Scientist: What is the target, and what are we starting from? I have an aromatic ring hydroxylase from Spirochaetota, perhaps only one domain of it, and a nanobody of 118 residues. Both are numbered sequentially along the chain shown, so the nanobody numbers follow no antibody scheme.
Target sequence: MAMASDQDIEDALYDVIDPELNMNIVDLGLVYRTHVAEGNIAEVDFTLTYPGCPLGDSIAADIVAQIKKQTDVTEVRANIVWHPPWSHEMMSENARLLMGYPI
Starting nanobody: QVQLQESGGGLVQAGGSLRLSCAASGYTVSDYVMGWYRQAPGKEREFVAAINRDGITYYADSVKGRFTISRDNAKNTVYLQMNSLKPEDTAVYYCAALDYVTLRYDYWGQGTQVTVSS

Predicted complex (target, then binder):
């Protein structure tokens, strides 16, 4: 099969759900970077809605699981990053509609 | 099968009023974000109004203060009350439902024409 694309990685992340908010991490604006590096290795930089959130490891594990399930990448590197700090303005317009934030 | 059916469109003079209805079958309107979009000839479809599961409402700036979205859960119907209509409100109006899992507008009606004459 053809090597995975950056878009293939992002598409898989729509199935990764933040269990506190019951919403996918892409629409929450938690995914800062997706990239397929040399060697068909998926790299994902993601954040959490606040520092100290206990869900970091479980979300990282789900990122790895969904990307491996839906693509043929050889490895997944899921990195928690904290800059820029997340805010609700990073959510998609439809996510803000659902949650009651300004659009 | 999920279906949305708009009604209530027509021809109205500027300054007049219309109420659009969107009847849903196959699911409950209070479980979703329900929205109204419109499309004038030669233009892209644009957002008009929405109401979310908690009853929070949103309006495009161009209609704010003139249009009111509401929901009747007993009739499984969403309404758009359009007052002080202007010729630039002329468009096909579409009802749509946002799926809270996919966060896409997966369900659309066929549209109802609103024509505002000067």
């Amino acid at each position: 099969m053809a090597m995975a694309s950056d878009q293939d990685i992002e598409d898989a992340l729509y199935d990764v759900i933040d269990p506190e908010l019951n919403m996918n991490i892409v629409d929450l604006g938690l995914v800062y970077r997706t990239h397929v590096a040399e060697g068909n290795i998926a790299e994902v930089d993601f954040t959490l809605t606040y520092p100290g959130c206990p869900l970091g490891d479980s979300i990282a594990a789900d990122i790895v699981a969904q990307i491996k399930k839906q693509t043929d990448v050889t490895e997944v590197r899921a990195n928690i990053v904290w800059h820029p700090p997340w805010s609700h303005e990073m959510m998609s317009e439809n996510a803000r509609l659902l949650m009651g934030y300004p659009i | 099968q999920v279906q949305l059916q708009e009604s209530g469109g027509g021809l109205v003079q500027a300054g007049g009023s219309l109420r659009l209805s969107c009847a849903a079958s196959g699911y409950t309107v209070s479980d979703y974000v329900m929205g109204w979009y419109r499309q004038a000839p030669g233009k892209e479809r644009e957002f008009v109004a929405a109401i979310n599961r908690d009853g929070i409402t949103y309006y495009a700036d161009s209609v704010k203060g003139r249009f009111t979205i509401s929901r009747d859960n007993a009739k499984n119907t969403v309404y758009l009350q359009m007052n002080s209509l202007k010729p630039e409100d002329t468009a096909v109006y579409y009802c749509a439902a946002l799926d809270y899992v996919t966060l896409r507008y997966d369900y659309w009606g066929q549209g109802t024409q609103v024509t505002v004459s000067s």
Where does the nanobody sit?

Colleague: On a mixed surface of the target: helix residues Y14, D27, E93 to A95 and L97 to M99, plus loop residues M23, N24 and G100 to I103. It offers greasy patches, one acid that matters here (D27), and exposed backbone. In the starting design, binder L98, Y100 and L103 from CDR3 pack there, N52 and Y58 from CDR2 hydrogen-bond to target backbone, and V33 and F47 add greasy contact. No measured affinity stands behind any of this: structures and binding outcomes alike are computed predictions.

Scientist: Take the CDR3 substitution L98T first. How does the mutant compare with the parent?

Colleague: The predicted effect is strongly negative. In the parent, binder L98 packs on target N94. No reliable placement emerges for T98, so its new contacts can't be read. Threonine is smaller and more polar, which probably costs greasy contact. The parent stays.

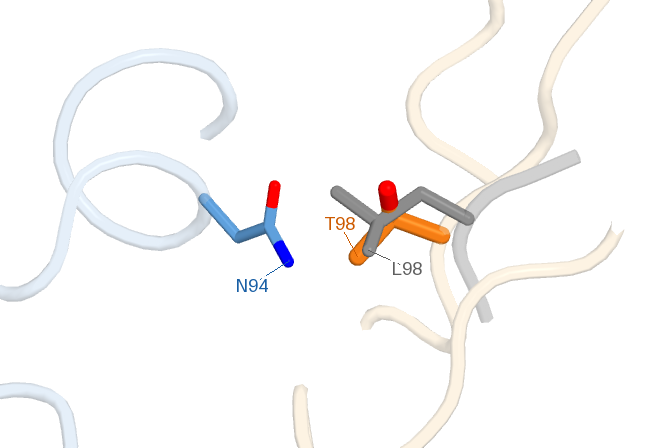
L98T beside target N94, with the old side chain in gray, the new one in orange and the target in blue. In every panel, a dashed line is a polar contact in that particular model; the text follows the consensus of the predictions, so the two can differ.

Scientist: And L103Y, also in CDR3?

Colleague: It scores far below the parent. Binder L103 packs on target M23, D27 and A95, while its own backbone hydrogen-bonds to N94. The mutant's pose is too uncertain to show what replaces this. My inference is that tyrosine is too bulky for a space that leucine fills. The parent is unchanged.

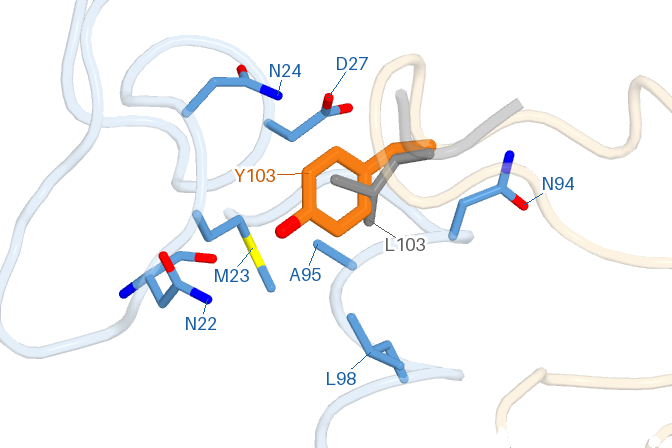
L103Y laid onto the parent's pose, near target M23, D27, N94 and A95.

Scientist: Next, three substitutions together: N52K in CDR2, with Y100E and L103I in CDR3.

Colleague: The mutant scores below the parent, by a plain margin. The parent's N52 side chain hydrogen-bonds to the backbone of target L97, Y100 packs on target L98, and L103 makes the contacts we just covered. None of the replacements is placed with confidence. Two new charges in a largely greasy setting may hurt, but the trial can't assign blame among the three. We keep the parent.

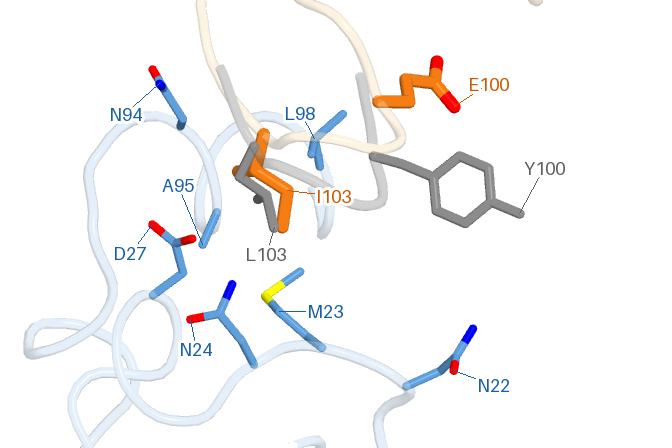
L103I and Y100E, near target M23, D27, N94 and L98.

Scientist: What about L103V alone?

Colleague: Here the predicted effect is positive, and this mutant becomes the parent. V103 still packs on target M23 and D27, now also on N94 and L98, and its backbone keeps the hydrogen bond to N94. Packing on A95 is no longer listed. Binder L98 also gains packing on target L97 and L98. Valine is smaller yet still greasy, so it plausibly fits more snugly.

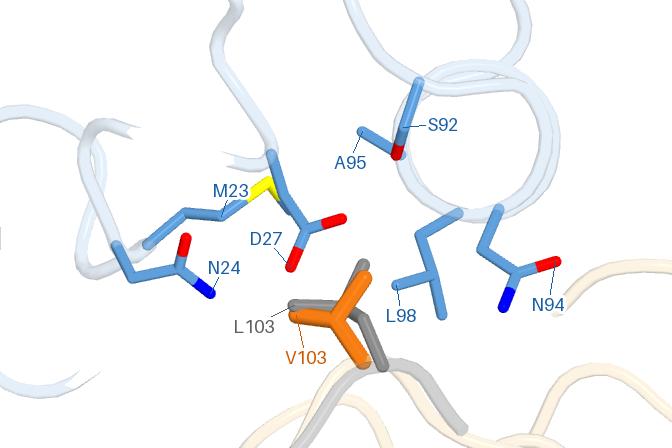
L103V, near target M23, D27, N94 and L98.

Scientist: Now N52T in CDR2, with T102E and Y105K in CDR3.

Colleague: Far below the parent, by prediction. N52 gives a side-chain hydrogen bond to the backbone of target L97; T102 only grazes D27, and Y105 only grazes N94 and L97. The mutant has no trustworthy pose. E102 would bring a negative charge near the acid D27, a possible source of repulsion, though the three substitutions can't be separated. V103 carries on in the unchanged parent.

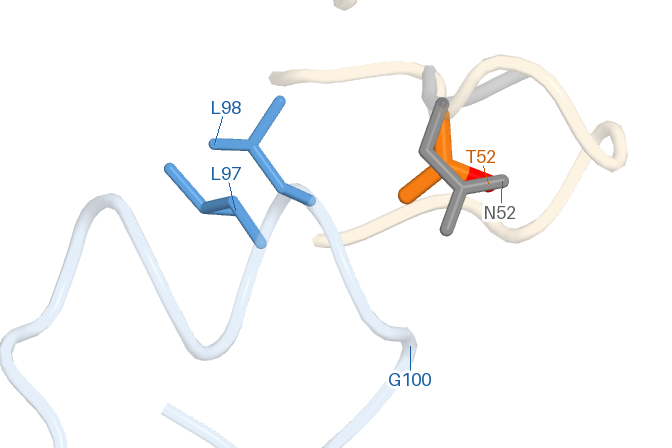
N52T laid onto the parent's pose, near target L97, L98 and G100.

Scientist: Y58S, in CDR2?

Colleague: Strongly negative, according to the prediction. The parent's Y58 packs on target L97, G100 and I103, and its side chain hydrogen-bonds to the backbone of Y101. S58 keeps only the packing on I103. Serine is probably too small to cover the same ground. The parent holds.

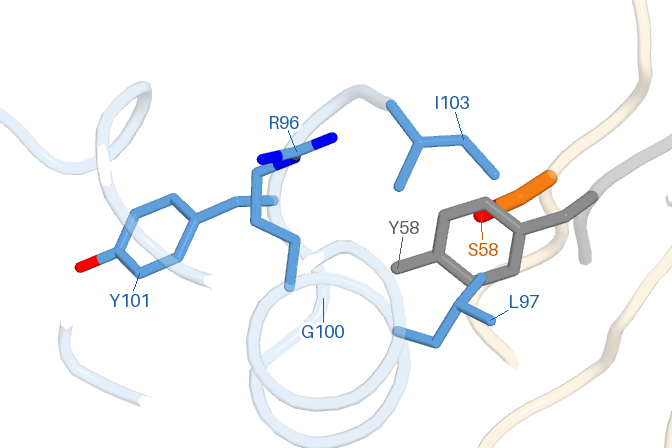
Y58S, near target L97, G100, Y101 and I103.

Scientist: Then I56T in CDR2, with Y100F and V103S in CDR3.

Colleague: This mutant scores far below the parent. Before the change, I56 packs on target G100, Y100 packs on L98 and hydrogen-bonds to its backbone, and V103 holds its cluster around M23, D27, N94 and L98. Afterwards, none of the three is placed reliably. Phenylalanine lacks the hydroxyl that tyrosine uses for hydrogen bonding, and serine is less greasy than valine; either could contribute, and neither is isolated. The parent stays as it was.

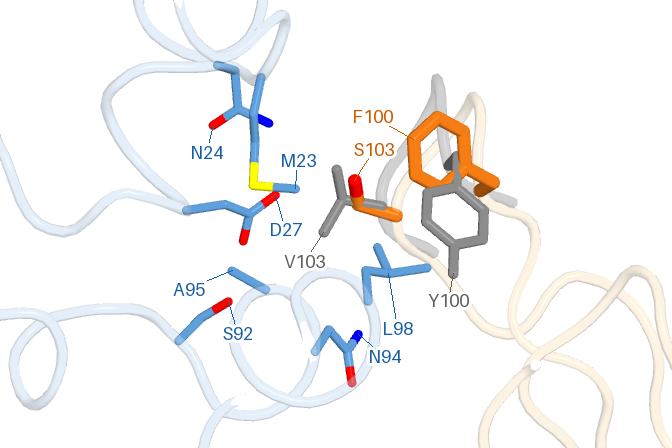
V103S and Y100F, near target M23, D27, N94 and L98.

Scientist: Try Y58N in CDR2 together with Y105N in CDR3.

Colleague: The predicted effect is positive, so both substitutions carry forward. N58 still packs on target L97 and I103, and its side chain now hydrogen-bonds to the backbone of both Y101 and I103. N105 merely grazes N94. Elsewhere, binder F47 and A50 gain packing on L97, and N52 shifts its hydrogen bond from the backbone of L97 to that of L98. Asparagine is compact but can still hydrogen-bond, which may suit the exposed backbone at 58. The pair was tested only together.

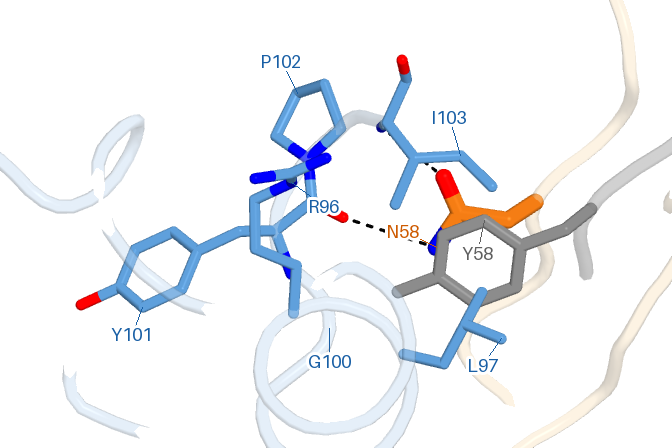
Y58N, near target L97, G100, Y101 and I103.

Scientist: I56T and N58Y in CDR2, plus V103I in CDR3?

Colleague: The mutant falls far below the parent in the predictions. It gives up I56's packing on G100, N58's two backbone hydrogen bonds, and V103's packing on target M23, D27, N94, A95 and L98, with no dependable pose to show what takes their place. Isoleucine's extra bulk at 103 is one possible problem, but all three substitutions are confounded. The parent keeps I56, N58 and V103.

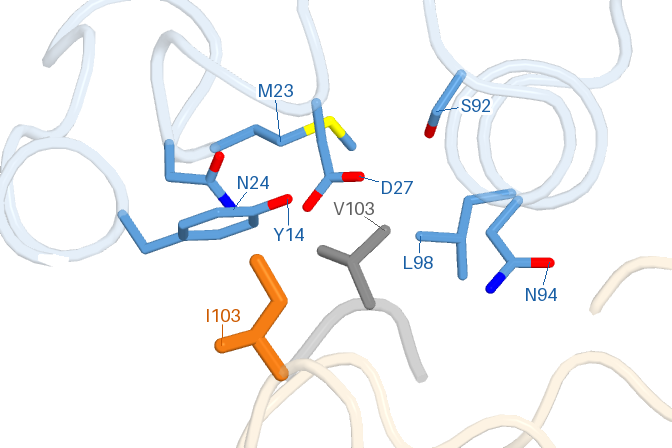
V103I laid onto the parent's pose, near target M23, D27, N94 and L98.

Scientist: R104F, in CDR3?

Colleague: Strongly negative again, as predicted. R104 packs on and hydrogen-bonds to target Y14, and forms a salt bridge with D27. The pose of F104 is unresolved, but phenylalanine has no charge with which to pair with D27, the likeliest reason for the drop. R104 remains in the parent.

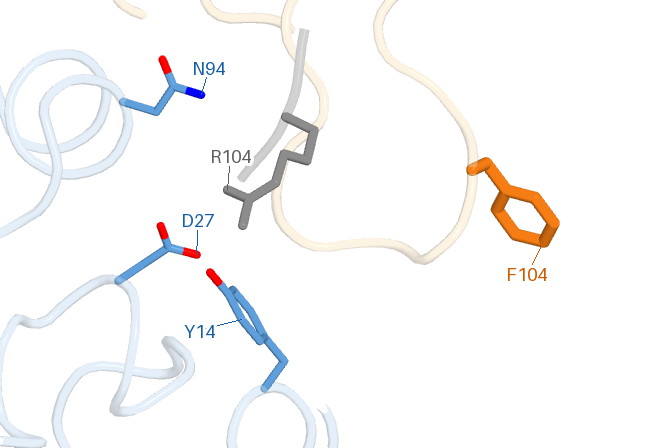
R104F laid onto the parent's pose, near target Y14, D27 and N94.

Scientist: And N58E in CDR2?

Colleague: It scores far below the parent. N58 packs on target L97 and I103 and hydrogen-bonds to the backbone of Y101 and I103; E58 can't be placed with confidence. A negative charge is probably poorly suited to this mostly greasy, uncharged patch. N58 stays.

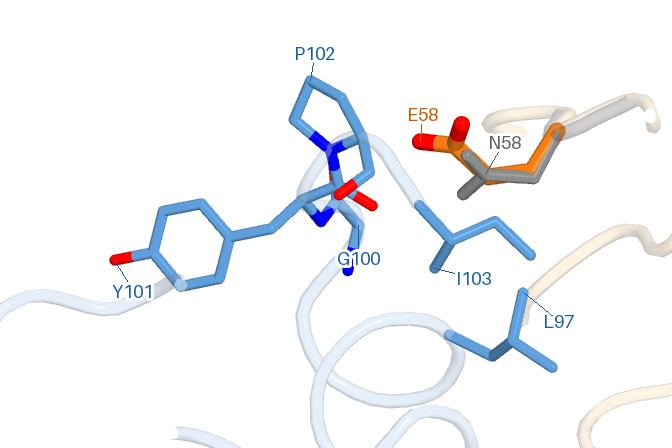
N58E laid onto the parent's pose, near target L97, G100, Y101 and I103.

Scientist: Three in CDR3: L98R, Y100H and R104K.

Colleague: The predicted effect is negative, and large. The parent has binder L98 on target N94 and L97, Y100 on L98, and R104 engaging Y14 and D27. No replacement settles into a clear position. Arginine swaps a greasy side chain for a charged one at 98, a plausible cost, while lysine at least keeps the positive charge at 104. Their separate effects are unknown. The parent is retained.

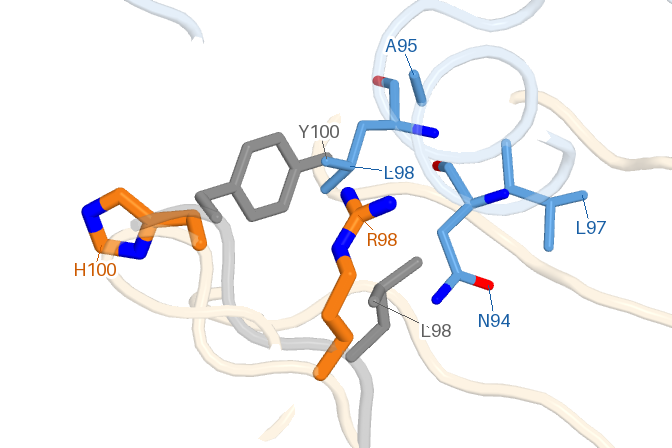
L98R and Y100H laid onto the parent's pose, near target N94, L97 and L98.

Scientist: N52L alone, in CDR2?

Colleague: Far below the parent. N52's side-chain hydrogen bond to the backbone of target L98 disappears, and L52 only skims L97, L98 and G100. V33 and A50 also lose packing on L97, and I56 loses G100. Leucine is similar in size but can't form that side-chain hydrogen bond, so polarity seems to matter here. N52 is kept.

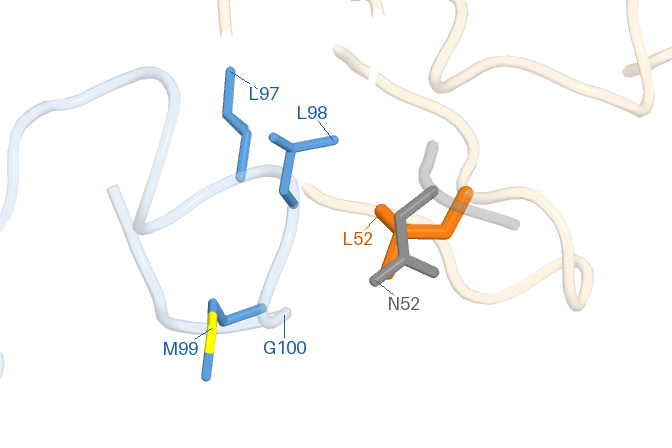
N52L, near target L97, L98 and G100.

Scientist: Next, R53I in CDR2 with V101N and N105W in CDR3.

Colleague: This mutant scores above the parent, and all three substitutions carry forward. Positions 53 and 101 have no steady target contact before or after. W105 replaces a glancing touch with a hydrogen bond to target N94, and Y100 gains packing on N22. Tryptophan's larger, hydrogen-bonding side chain may help, but the benefit can't be credited to it alone.

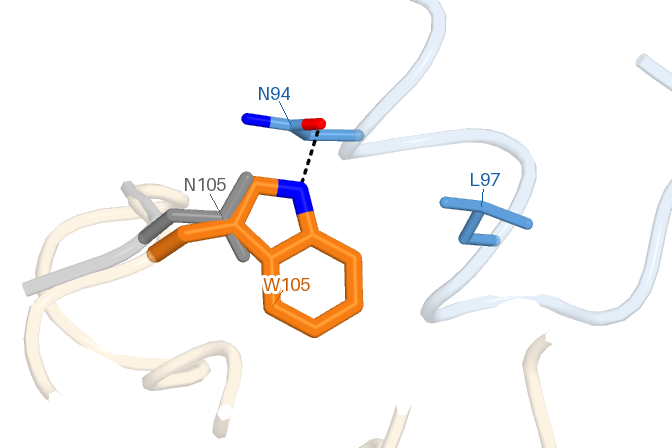
N105W, near target N94 and L97.

Scientist: M34Q in CDR1, along with N58I in CDR2?

Colleague: The mutant scores below the parent. Position 34 makes no steady target contact either way. I58 packs on target L97 and G100 but drops the hydrogen bonds to the backbone of Y101 and I103, and V33 loses its packing on L97. Isoleucine's side chain can't hydrogen-bond, a likely weakness, though the pair is not separated. Neither substitution is adopted.

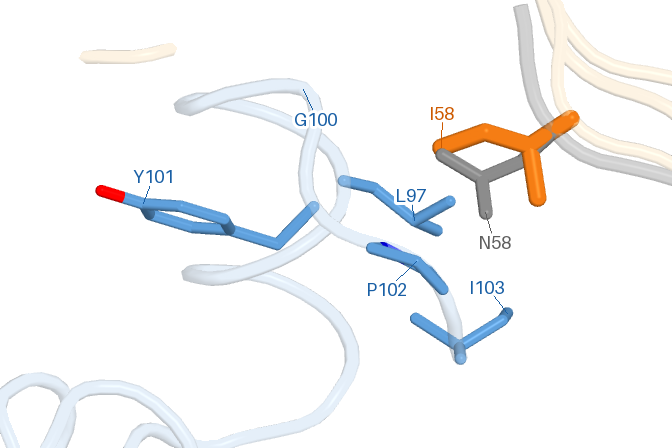
N58I, near target L97, G100, Y101 and I103.

Scientist: I56R in CDR2, with Y100Q and V103L in CDR3?

Colleague: Negative, by a plain margin. R56 still packs on target G100. Q100 keeps packing on L98 but loses N22, M23 and a hydrogen bond to the backbone of L21. L103 keeps M23, D27, A95 and its backbone hydrogen bond to N94, while packing on N94 and L98 goes. The thinner contacts at 100 and 103 may explain the drop, without singling out a culprit. The parent stands.

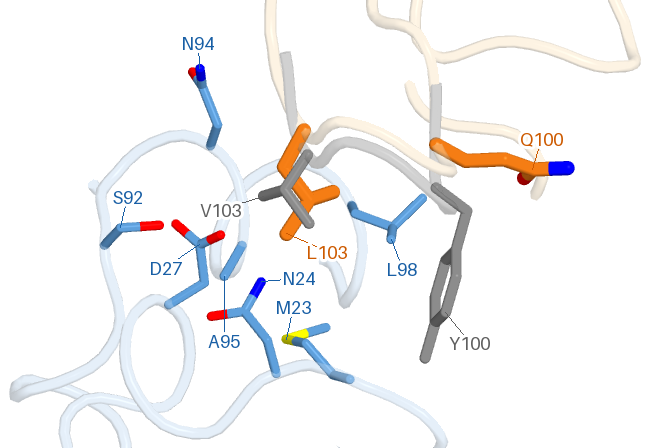
V103L and Y100Q, near target M23, D27, N94 and L98.

Scientist: T102V and W105I, both in CDR3?

Colleague: The predicted effect is strongly negative. V102 grazes target D27 just as T102 does. I105 only brushes N94, where W105 hydrogen-bonds, and Y100 loses its packing on N22. Isoleucine's side chain can't hydrogen-bond, which fits the loss, but the two substitutions came together. W105 stays in the parent.

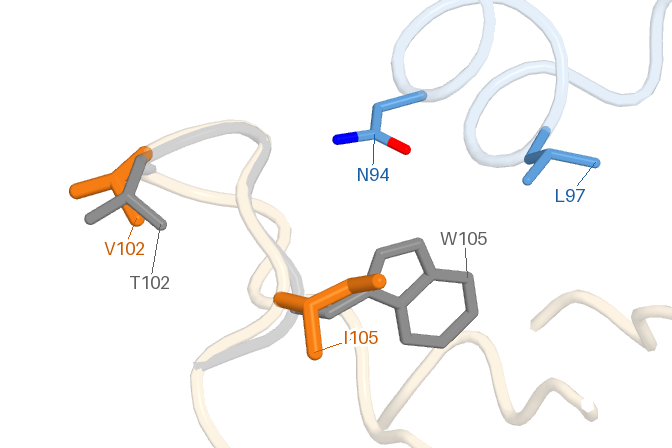
W105I and T102V, near target N94 and L97.

Scientist: N58I in CDR2, with Y100T and D106Q in CDR3?

Colleague: The predicted effect is neutral: the mutant scores level with the parent. I58 packs on target L97, G100 and Y101 but loses its backbone hydrogen bonds. T100 keeps only its packing on L98, and position 106 has no steady contact. Binder L98 and V103 also let go of target L98. Those losses would suggest a drop, so the contacts don't explain the tie. The parent is not replaced.

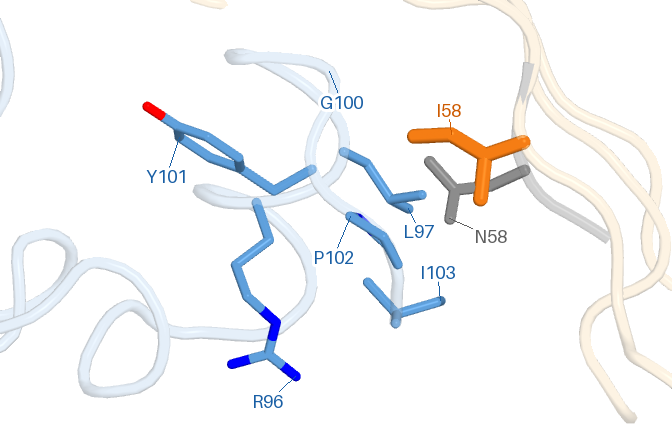
N58I, near target L97, G100, Y101 and I103.

Scientist: M34Q in CDR1, with the same Y100T and D106Q?

Colleague: It scores above the parent and takes its place, with all three substitutions. T100 packs only on target L98, giving up N22, M23 and the hydrogen bond to the backbone of L21. Positions 34 and 106 still lack steady contacts. N52 gains packing on L98, while V33 loses L97 and V103 loses L98. On balance contacts are lost, so they don't account for the gain.

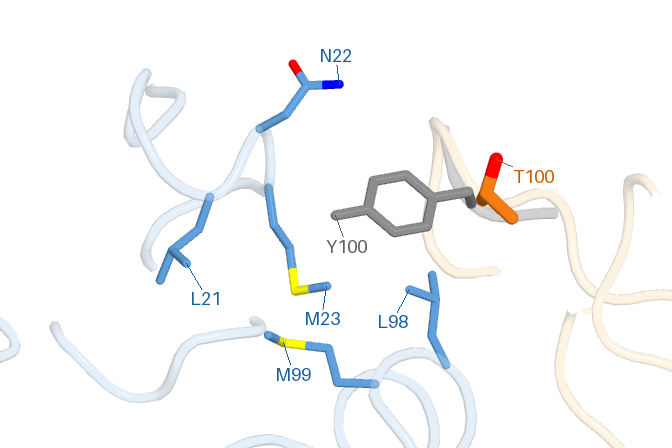
Y100T, near target L21, N22, M23 and L98.

Scientist: Which design is the overall best, and how does it differ from the start?

Colleague: This last mutant, which is predicted to score far above the start. It carries M34Q, R53I, Y58N, Y100T, V101N, L103V, Y105W and D106Q, and its modelled interface is confident.
Final nanobody: QVQLQESGGGLVQAGGSLRLSCAASGYTVSDYVQGWYRQAPGKEREFVAAINIDGITNYADSVKGRFTISRDNAKNTVYLQMNSLKPEDTAVYYCAALDTNTVRWQYWGQGTQVTVSS

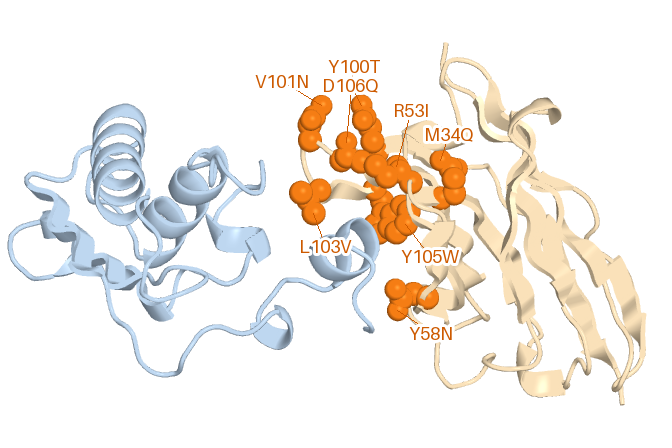
The whole final complex, target in pale blue and binder in pale orange, with the side chains that differ from the start as orange spheres.

Scientist: So what does this target want from a binder?

Colleague: The predictions favor a compact greasy side chain at 103, against target M23, D27, N94 and A95. Valine scores above leucine there when tested alone, and tyrosine far below; isoleucine, serine and a return to leucine appear only in mutants that score below their parents, always with other substitutions. Leucine is favored at 98: threonine alone is strongly negative, and arginine fails in company.

At 52, keep asparagine, whose side chain reaches target backbone. Leucine alone costs a lot; lysine and threonine were tried only in negative combinations. At 58, asparagine looks suitable, though it arrived with another substitution. Glutamate is strongly negative there, serine was too when it replaced tyrosine, and isoleucine is unsettled: one negative pairing, one neutral trio.

Arginine at 104 answers D27 and Y14, and phenylalanine loses that. Tryptophan at 105 can hydrogen-bond to N94, but its own share is unproven. Position 100 tolerates threonine in the final combination. V33, F47 and A50 supply greasy contact and were never varied, while I56 was changed only in negative combinations.

Avoid, then, a negative charge at 58, a greasy replacement at 52, and large aromatics at 103 or 104. Treat positions 34, 53, 101 and 106 with caution: their substitutions are in the best design, yet no contact shows why.